A surface made mostly of loops poses an awkward chemical problem. Its glycines, alanines and prolines offer little side chain to grip, and its exposed backbone and arginines need polar partners or water. The site considered here, on a MobA-like NTP transferase domain-containing protein from Actinomycetes, was such a surface.

Target sequence: MSSVHAVLLAGGAGSRLEGRDKALLIRQGRTLLDHWTAALDERGVTGVVVGPAHLRPHLPVHLRLTREQPPLSGPAAAVCAGVRALPPAATDEPDAAVLLLSVDTVDPGPLLDWLRPRLPVLRPDGHDAVVPQDAHGRLQMLSCAVRLAWLGQRVERLEPSQAAGKSLRWLIDGVSAAHPVLPSEMGNDVDTAEDARRHSIELPPAEGPI

Starting design, a helical minibinder of 68 residues: SEEYEELLAKIKAAQNEYYGEQGVSAEETDADVEEAAQETIEEKAEEGVSAEEALKQLLDFYEKVFVQ

Predicted starting complex, target first:
Amino acid sequence: MSSVHAVLLAGGAGSRLEGRDKALLIRQGRTLLDHWTAALDERGVTGVVVGPAHLRPHLPVHLRLTREQPPLSGPAAAVCAGVRALPPAATDEPDAAVLLLSVDTVDPGPLLDWLRPRLPVLRPDGHDAVVPQDAHGRLQMLSCAVRLAWLGQRVERLEPSQAAGKSLRWLIDGVSAAHPVLPSEMGNDVDTAEDARRHSIELPPAEGPI
Amino acid sequence: SEEYEELLAKIKAAQNEYYGEQGVSAEETDADVEEAAQETIEEKAEEGVSAEEALKQLLDFYEKVFVQ
């Protein structure tokens, strides 16, 4: 099996809920970030987390934490930072995959299990990406897989600032992609207090203005 | 310092313009910007760059990228 790597976005716009860092919200006794790192480890997926430095104490030592430079440069810049932080040998394998993921996804295990059997299409003579669509045809850019050799080359050709302010669609423009339909239960994100309650994520009562 | 606070306010304004269009509240953006500013200052200090100069560089970047 070709190696599978992950770039997990845990920062940037929308990374807070009611003033709290979403990555550190508690579900069933563990942070959302810990649910992600455990799911990746259980499946042999190596990875890089892209987010603020305060996440370091909440990550296992084997996972690298990096940050787009300058911080808050947008999602394309964050993915570029993550790709650059992957082991250099990872790009030598022509069929290796990198998963582009967000900590906002509530159930990482099911998403990873859904992606895994679809990764074999990622080959030089096949597709460059698996970019799921929802029931409405909207592309799910942070539940996708890209051939690491393709994305690594794309990132290598960019000046450090060129990805700033750009979308993930811009970053992977030009890929040959498959667009399987992602089951709605696997695309659940936590964006609101109602989402948090629906998924049993702890939201203590808000403190007064800080 | 006064210059530091003025630069920080401008950086917040630039990021709030961009992320406000995407529905992110000013309070959340301001908190993210303060953390990003501190990260930038710490990184640039390794190069001998003052806090104010680090914020000037950050502001220049954000204005070019996010504010037209």

Every statement about binding rests on a prediction, as structures and outcomes alike were computed rather than measured. Each variant was compared with its parent, the best design up to that point, and all substitutions were in the binder.

Glu39Met, in the binder's second helix, was predicted to impair binding. The glutamate had formed a salt bridge with target Arg67 and rested against target Pro71. Methionine touched both residues but had no charge to offer the arginine, which suggested that nonpolar contact was a poor exchange for the ion pair.

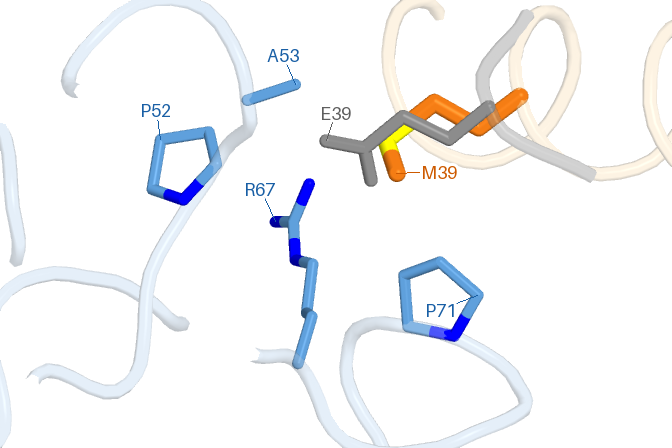
Glu39Met near target Arg67 and Pro71, with the old side chain in gray, the new one in orange and target residues in blue. Dashes in these pictures mark polar contacts in a single prediction; only those that persist from model to model count as bonds in the text.

With Glu39Tyr, predicted affinity was also lower. Tyrosine kept the contact with target Pro71 and made a hydrogen bond to target Gln69, but the salt bridge to Arg67 was gone. A neutral hydrogen bond to a different partner apparently did not make up for it.

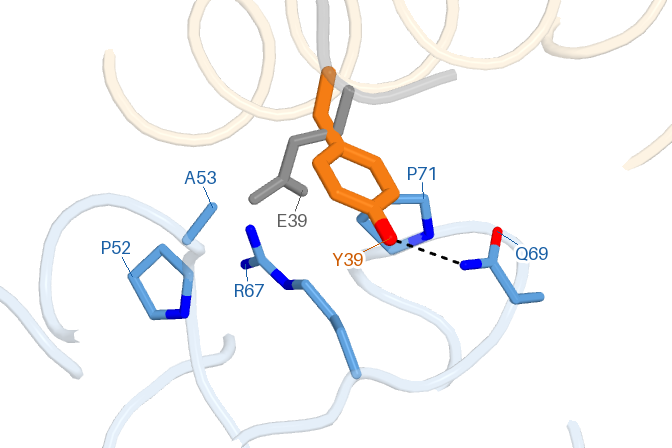
Glu39Tyr beside target Arg67, Gln69 and Pro71.

Asp32Trp, earlier in the same helix, had a negative predicted effect. Aspartate had touched target Arg16 and Leu72 and paired its charge with the arginine. Tryptophan still touched both and reached target Ala13 and Gly14, while binder Phe61 gained a contact with target Ser73. The wider footprint was probably worth less than the lost salt bridge.

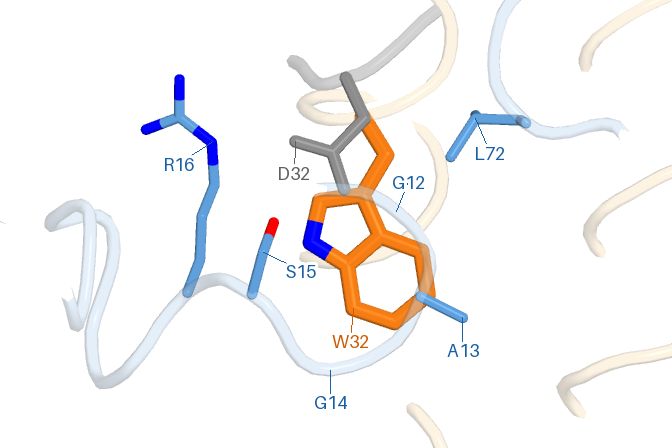
Asp32Trp with target Ala13, Gly14, Arg16 and Leu72.

In the third helix, Val65Gln was predicted to impair binding. Both side chains lay against target Ala164. Elsewhere, binder Tyr18 gained contact with target Gly165, including a backbone hydrogen bond, and binder Phe66 reached Ala164. These contacts did not explain the result, although a polar amide may be costlier than valine to hold against an alanine methyl group.

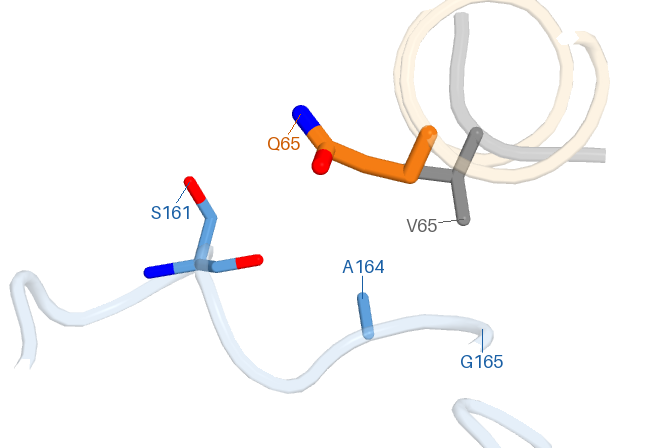
Val65Gln near target Ser161, Ala164 and Gly165.

For Glu39Lys, the predicted effect was negative. The variant could not be placed reliably on the target, so the lysine's contacts were unknown. Reversing the charge would replace an attraction to target Arg67 with a likely repulsion. Together with methionine and tyrosine, this pointed to the carboxylate as the useful feature at position 39.

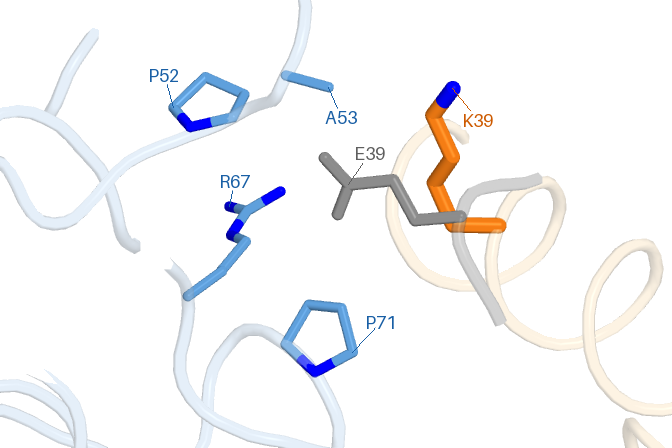
Glu39Lys with target Pro52, Ala53, Arg67 and Pro71.

Glu28Asp, near the start of the second helix, was predicted to improve binding. Both acids lay against target Arg16, so no change of partner accounted for the gain. Aspartate carries the same charge on a side chain shorter by one methylene, and it may have had less freedom to lose on binding. This variant became the parent.

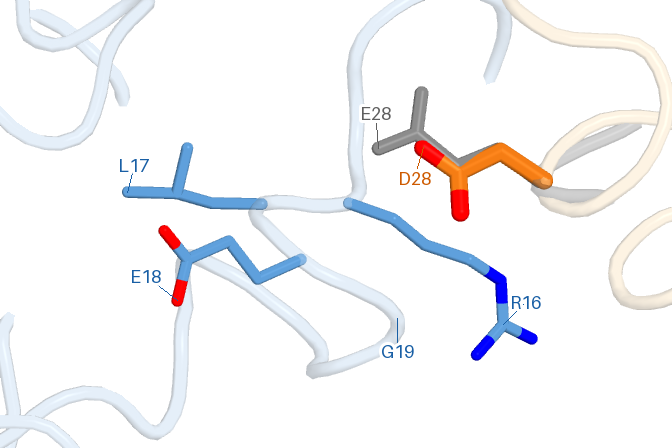
Glu28Asp beside the target stretch from Arg16 to Gly19.

Predicted affinity was higher with Gln15Leu, in the first helix. Glutamine had made a hydrogen bond to the backbone of target Leu72, whereas leucine made nonpolar contact with that residue. Binder Tyr19 now bonded to the Leu72 backbone, and binder Phe61 lost touch with target Ser161. A plausible reading was that the design gained hydrophobic contact while the target backbone kept a polar partner. Leu15 was carried forward with Asp28.

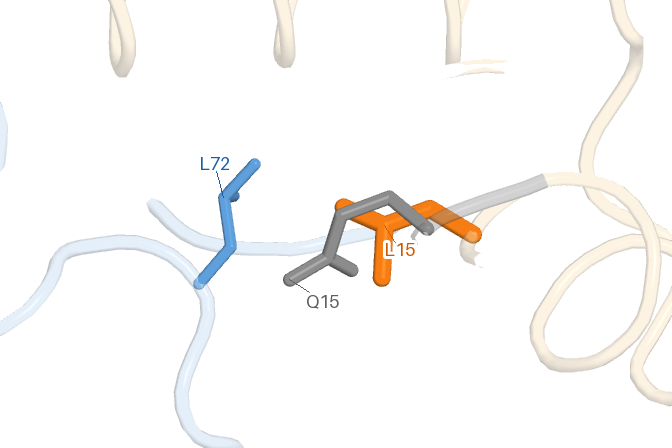
Gln15Leu next to target Leu72.

Glu43Thr, late in the second helix, left predicted affinity essentially unchanged. Glu43 had made a hydrogen bond to target Gln69 in the starting design, but in this parent it only grazed that residue. Threonine found no lasting partner, and binder Phe61 regained target Ser161. There seemed to have been little to lose at this position, and the parent was retained.

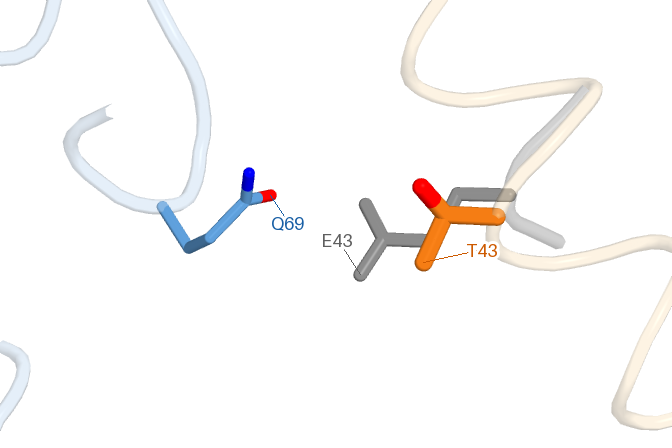
Glu43Thr near target Gln69.

Asp32Tyr was predicted to impair binding. The ring touched target Ala13, Ser15, Arg16 and Leu72, and the tyrosine made hydrogen bonds to the backbone of Gly14, Ser15 and Arg16. However, the salt bridges to Arg16 from both binder Asp32 and binder Glu35 disappeared, and binder Asp28 lost its contacts with target Arg16 and Gly19. As with tryptophan, an aromatic ring seemed unable to replace the charge, and here it also disturbed the neighbouring acids.

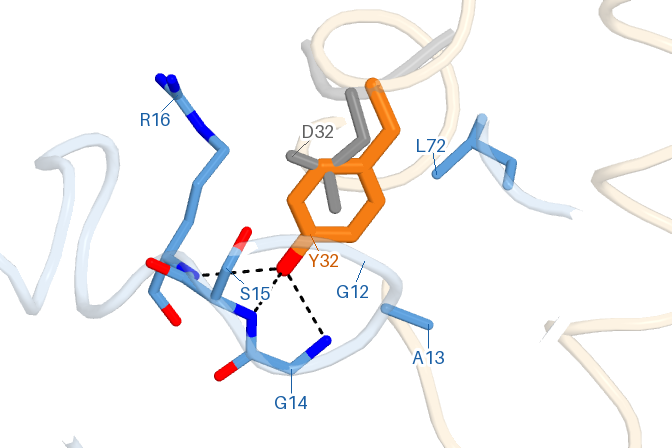
Asp32Tyr with target Leu72 and the loop from Gly12 to Arg16.

The predicted effect of Ala36Trp, in the middle of the second helix, was strongly negative. Alanine had nestled against target Pro71 and Leu72. Tryptophan kept those neighbours and added target Pro52 and Arg67. Its bulk most likely crowded a place where the helix ran close to the target, a reminder that touching more residues need not mean fitting better.

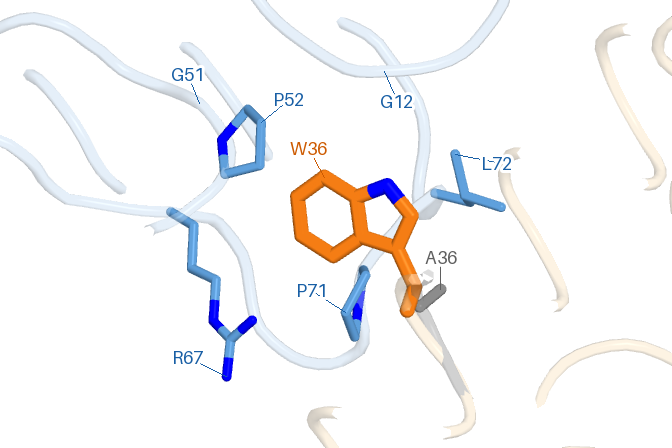
Ala36Trp among target Pro52, Arg67, Pro71 and Leu72.

Leu15Ile gave lower predicted affinity. Where leucine had sat against target Leu72, isoleucine only brushed it. Binder Tyr18 and Tyr19 gained hydrogen bonds to the backbone of target Gly165 and Gly74, respectively, and binder Phe61 reached target Ser161, but these did not compensate. Isoleucine branches nearer the backbone than leucine, so side-chain shape probably mattered here as well as hydrophobicity.

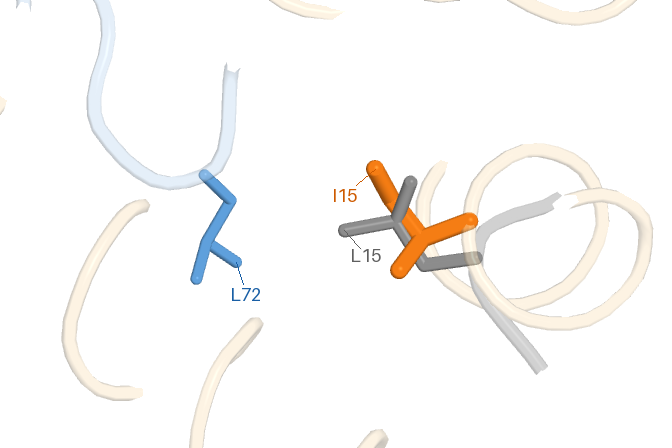
Leu15Ile next to target Leu72.

Tyr62Val, in the third helix, was predicted to impair binding severely. Tyrosine had made a hydrogen bond to the backbone of target Pro71 while leaning on target Leu72. Valine kept no consistent contact with the target, and binder Leu15 also came away from Leu72. The tyrosine thus appeared to anchor the binder to this loop.

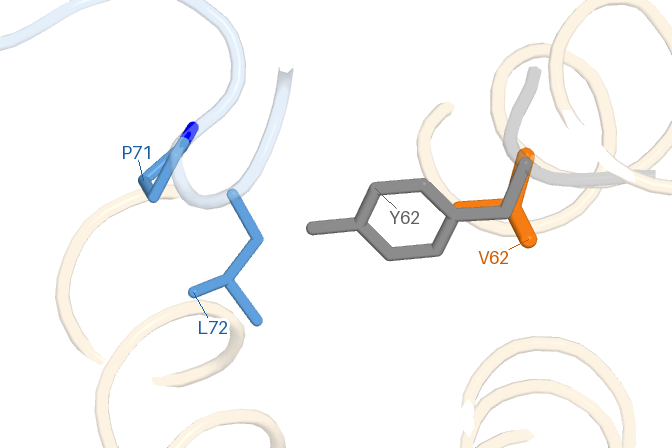
Tyr62Val beside target Pro71 and Leu72.

With Tyr62Ile, predicted affinity was likewise far lower. The slightly larger isoleucine also failed to maintain contact with target Pro71 or Leu72. Binder Leu15 kept its contact this time, which suggested that losing the tyrosine's own interactions was enough for a large penalty. Neither variant separated the value of the ring from that of its hydroxyl.

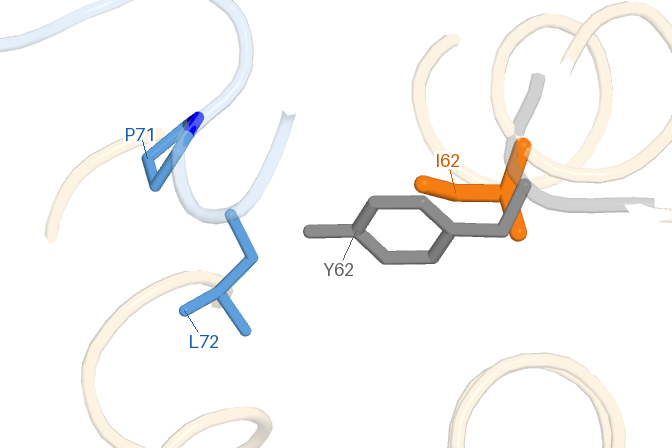
Tyr62Ile beside target Pro71 and Leu72.

Ala36Lys and Glu43Ile, made together, had a strongly negative predicted effect. In the parent, Ala36 had touched target Pro71 and Leu72 and Glu43 had skimmed target Gln69, but the variant gave no trustworthy bound arrangement to compare. The earlier variants made lysine the likelier cause, since it would bring bulk and positive charge near target Arg67, though the two substitutions were not tested separately.

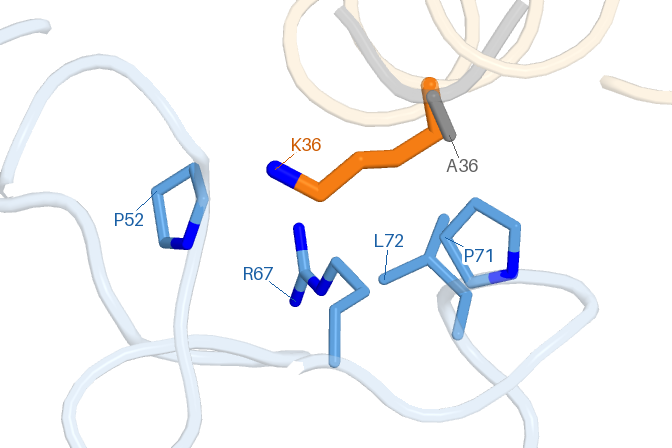
Ala36Lys with target Pro52, Arg67, Pro71 and Leu72.

Asp28Tyr lowered predicted affinity. In this parent, aspartate had touched target Arg16 and made a hydrogen bond to the backbone of target Gly19. Tyrosine instead lay against target Gly12, Ala13 and Leu72, bonding to the Ala13 backbone. Binder Glu43 gained contact with target Gln69, but binder Tyr19 lost its hydrogen bond to Leu72, binder Asp32 left Leu72, and binder Ala31 left Arg16. The ring seemed to win its contacts at the expense of existing ones.

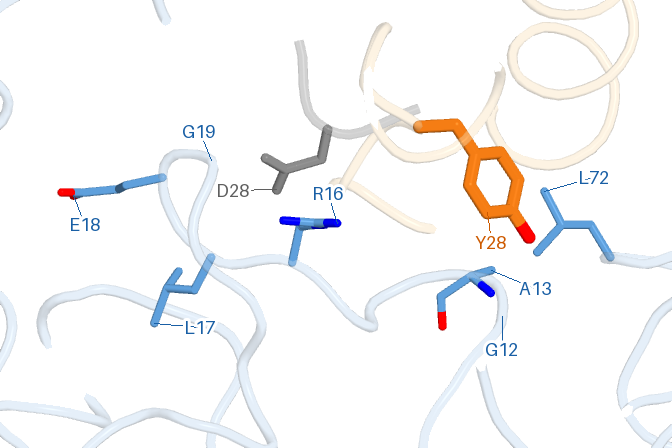
Asp28Tyr with target Gly12, Ala13, Arg16, Gly19 and Leu72.

Glu43Arg combined with Leu58Glu, in the third helix, was predicted to improve binding. Arginine turned a marginal contact with target Gln69 into a hydrogen bond, and Glu58 lay against target Pro70 as leucine had. Binder Tyr18 settled onto target Gly74 and Gly165, and binder Tyr19 onto target Leu72. Meanwhile, binder Asp28 lost its bond to target Gly19, and binder Ala31 its contact with target Arg16. Arginine's longer reach may have helped, as may the closer fit of the first helix, but neither substitution could be credited alone. Both passed into the new parent.

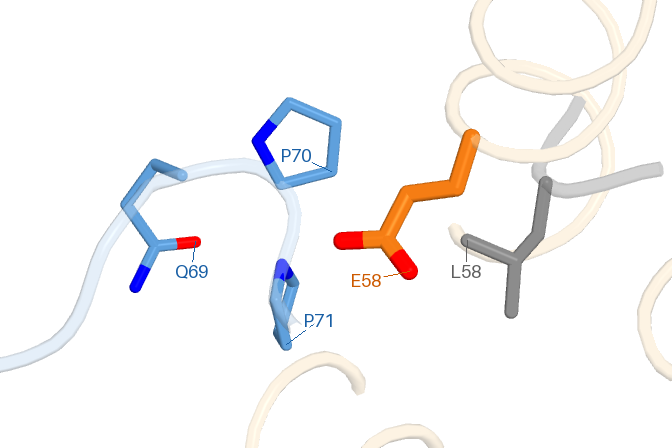
Leu58Glu near target Gln69, Pro70 and Pro71.

For Tyr18Phe, in the first helix, together with the reversion Glu58Leu, the predicted effect was negative. Tyrosine had covered target Gly74 and Gly165, whereas phenylalanine made only glancing contact with Gly165. Position 58 touched target Pro70 either way. Binder Ala31 regained target Arg16, but binder Tyr19, Val24 and Glu39 lost packing against target Leu72, Ala13 and Pro52, respectively. The hydroxyl may have helped seat the first helix, or Glu58 may have contributed in its own right, and this pair could not distinguish the two. The parent was kept.

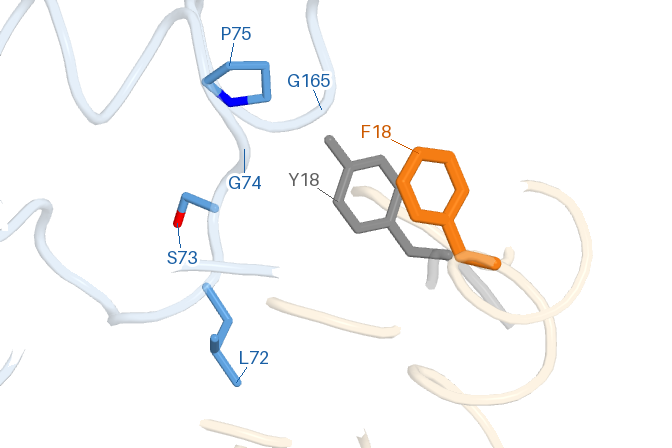
Tyr18Phe near target Leu72, Gly74 and Gly165.

The best design overall carried Gln15Leu, Glu28Asp, Glu43Arg and Leu58Glu, and its predicted affinity was far higher than that of the starting design. Its interface was modelled with confidence.

Final sequence: SEEYEELLAKIKAALNEYYGEQGVSAEDTDADVEEAAQETIERKAEEGVSAEEALKQELDFYEKVFVQ

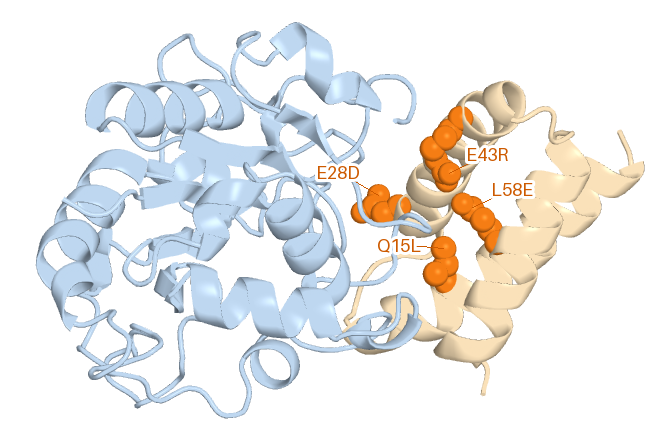
The whole final complex, with the target in pale blue, the binder in pale orange and the side chains that differ from the start as orange spheres.

Against this target, the predictions favored acids facing the two arginines. Binder Asp32 and Glu35 formed salt bridges with target Arg16, with aspartate preferred to glutamate at nearby position 28, and binder Glu39 paired with target Arg67. Around target Pro71 and Leu72, they favored a close match of shape: leucine at binder position 15, a small alanine at 36, and a tyrosine at 62 that could reach the Pro71 backbone.

Further out, the favored design placed binder Tyr18 against target Gly74 and Gly165, and the nonpolar Val65 against target Ala164. Binder Arg43 and Glu58, facing target Gln69 and Pro70, were supported as a pair. Binder Tyr19, Val24, Phe61 and Phe66 also lined the interface but, like Glu35, were never varied.

The changes to avoid, by these predictions, were above all a large side chain at binder position 36 or a short aliphatic one at 62. Also disfavored were aromatic rings at 28 or 32, loss of the acid at 39, isoleucine at 15 and glutamine at 65, even when the substitution brought new contacts.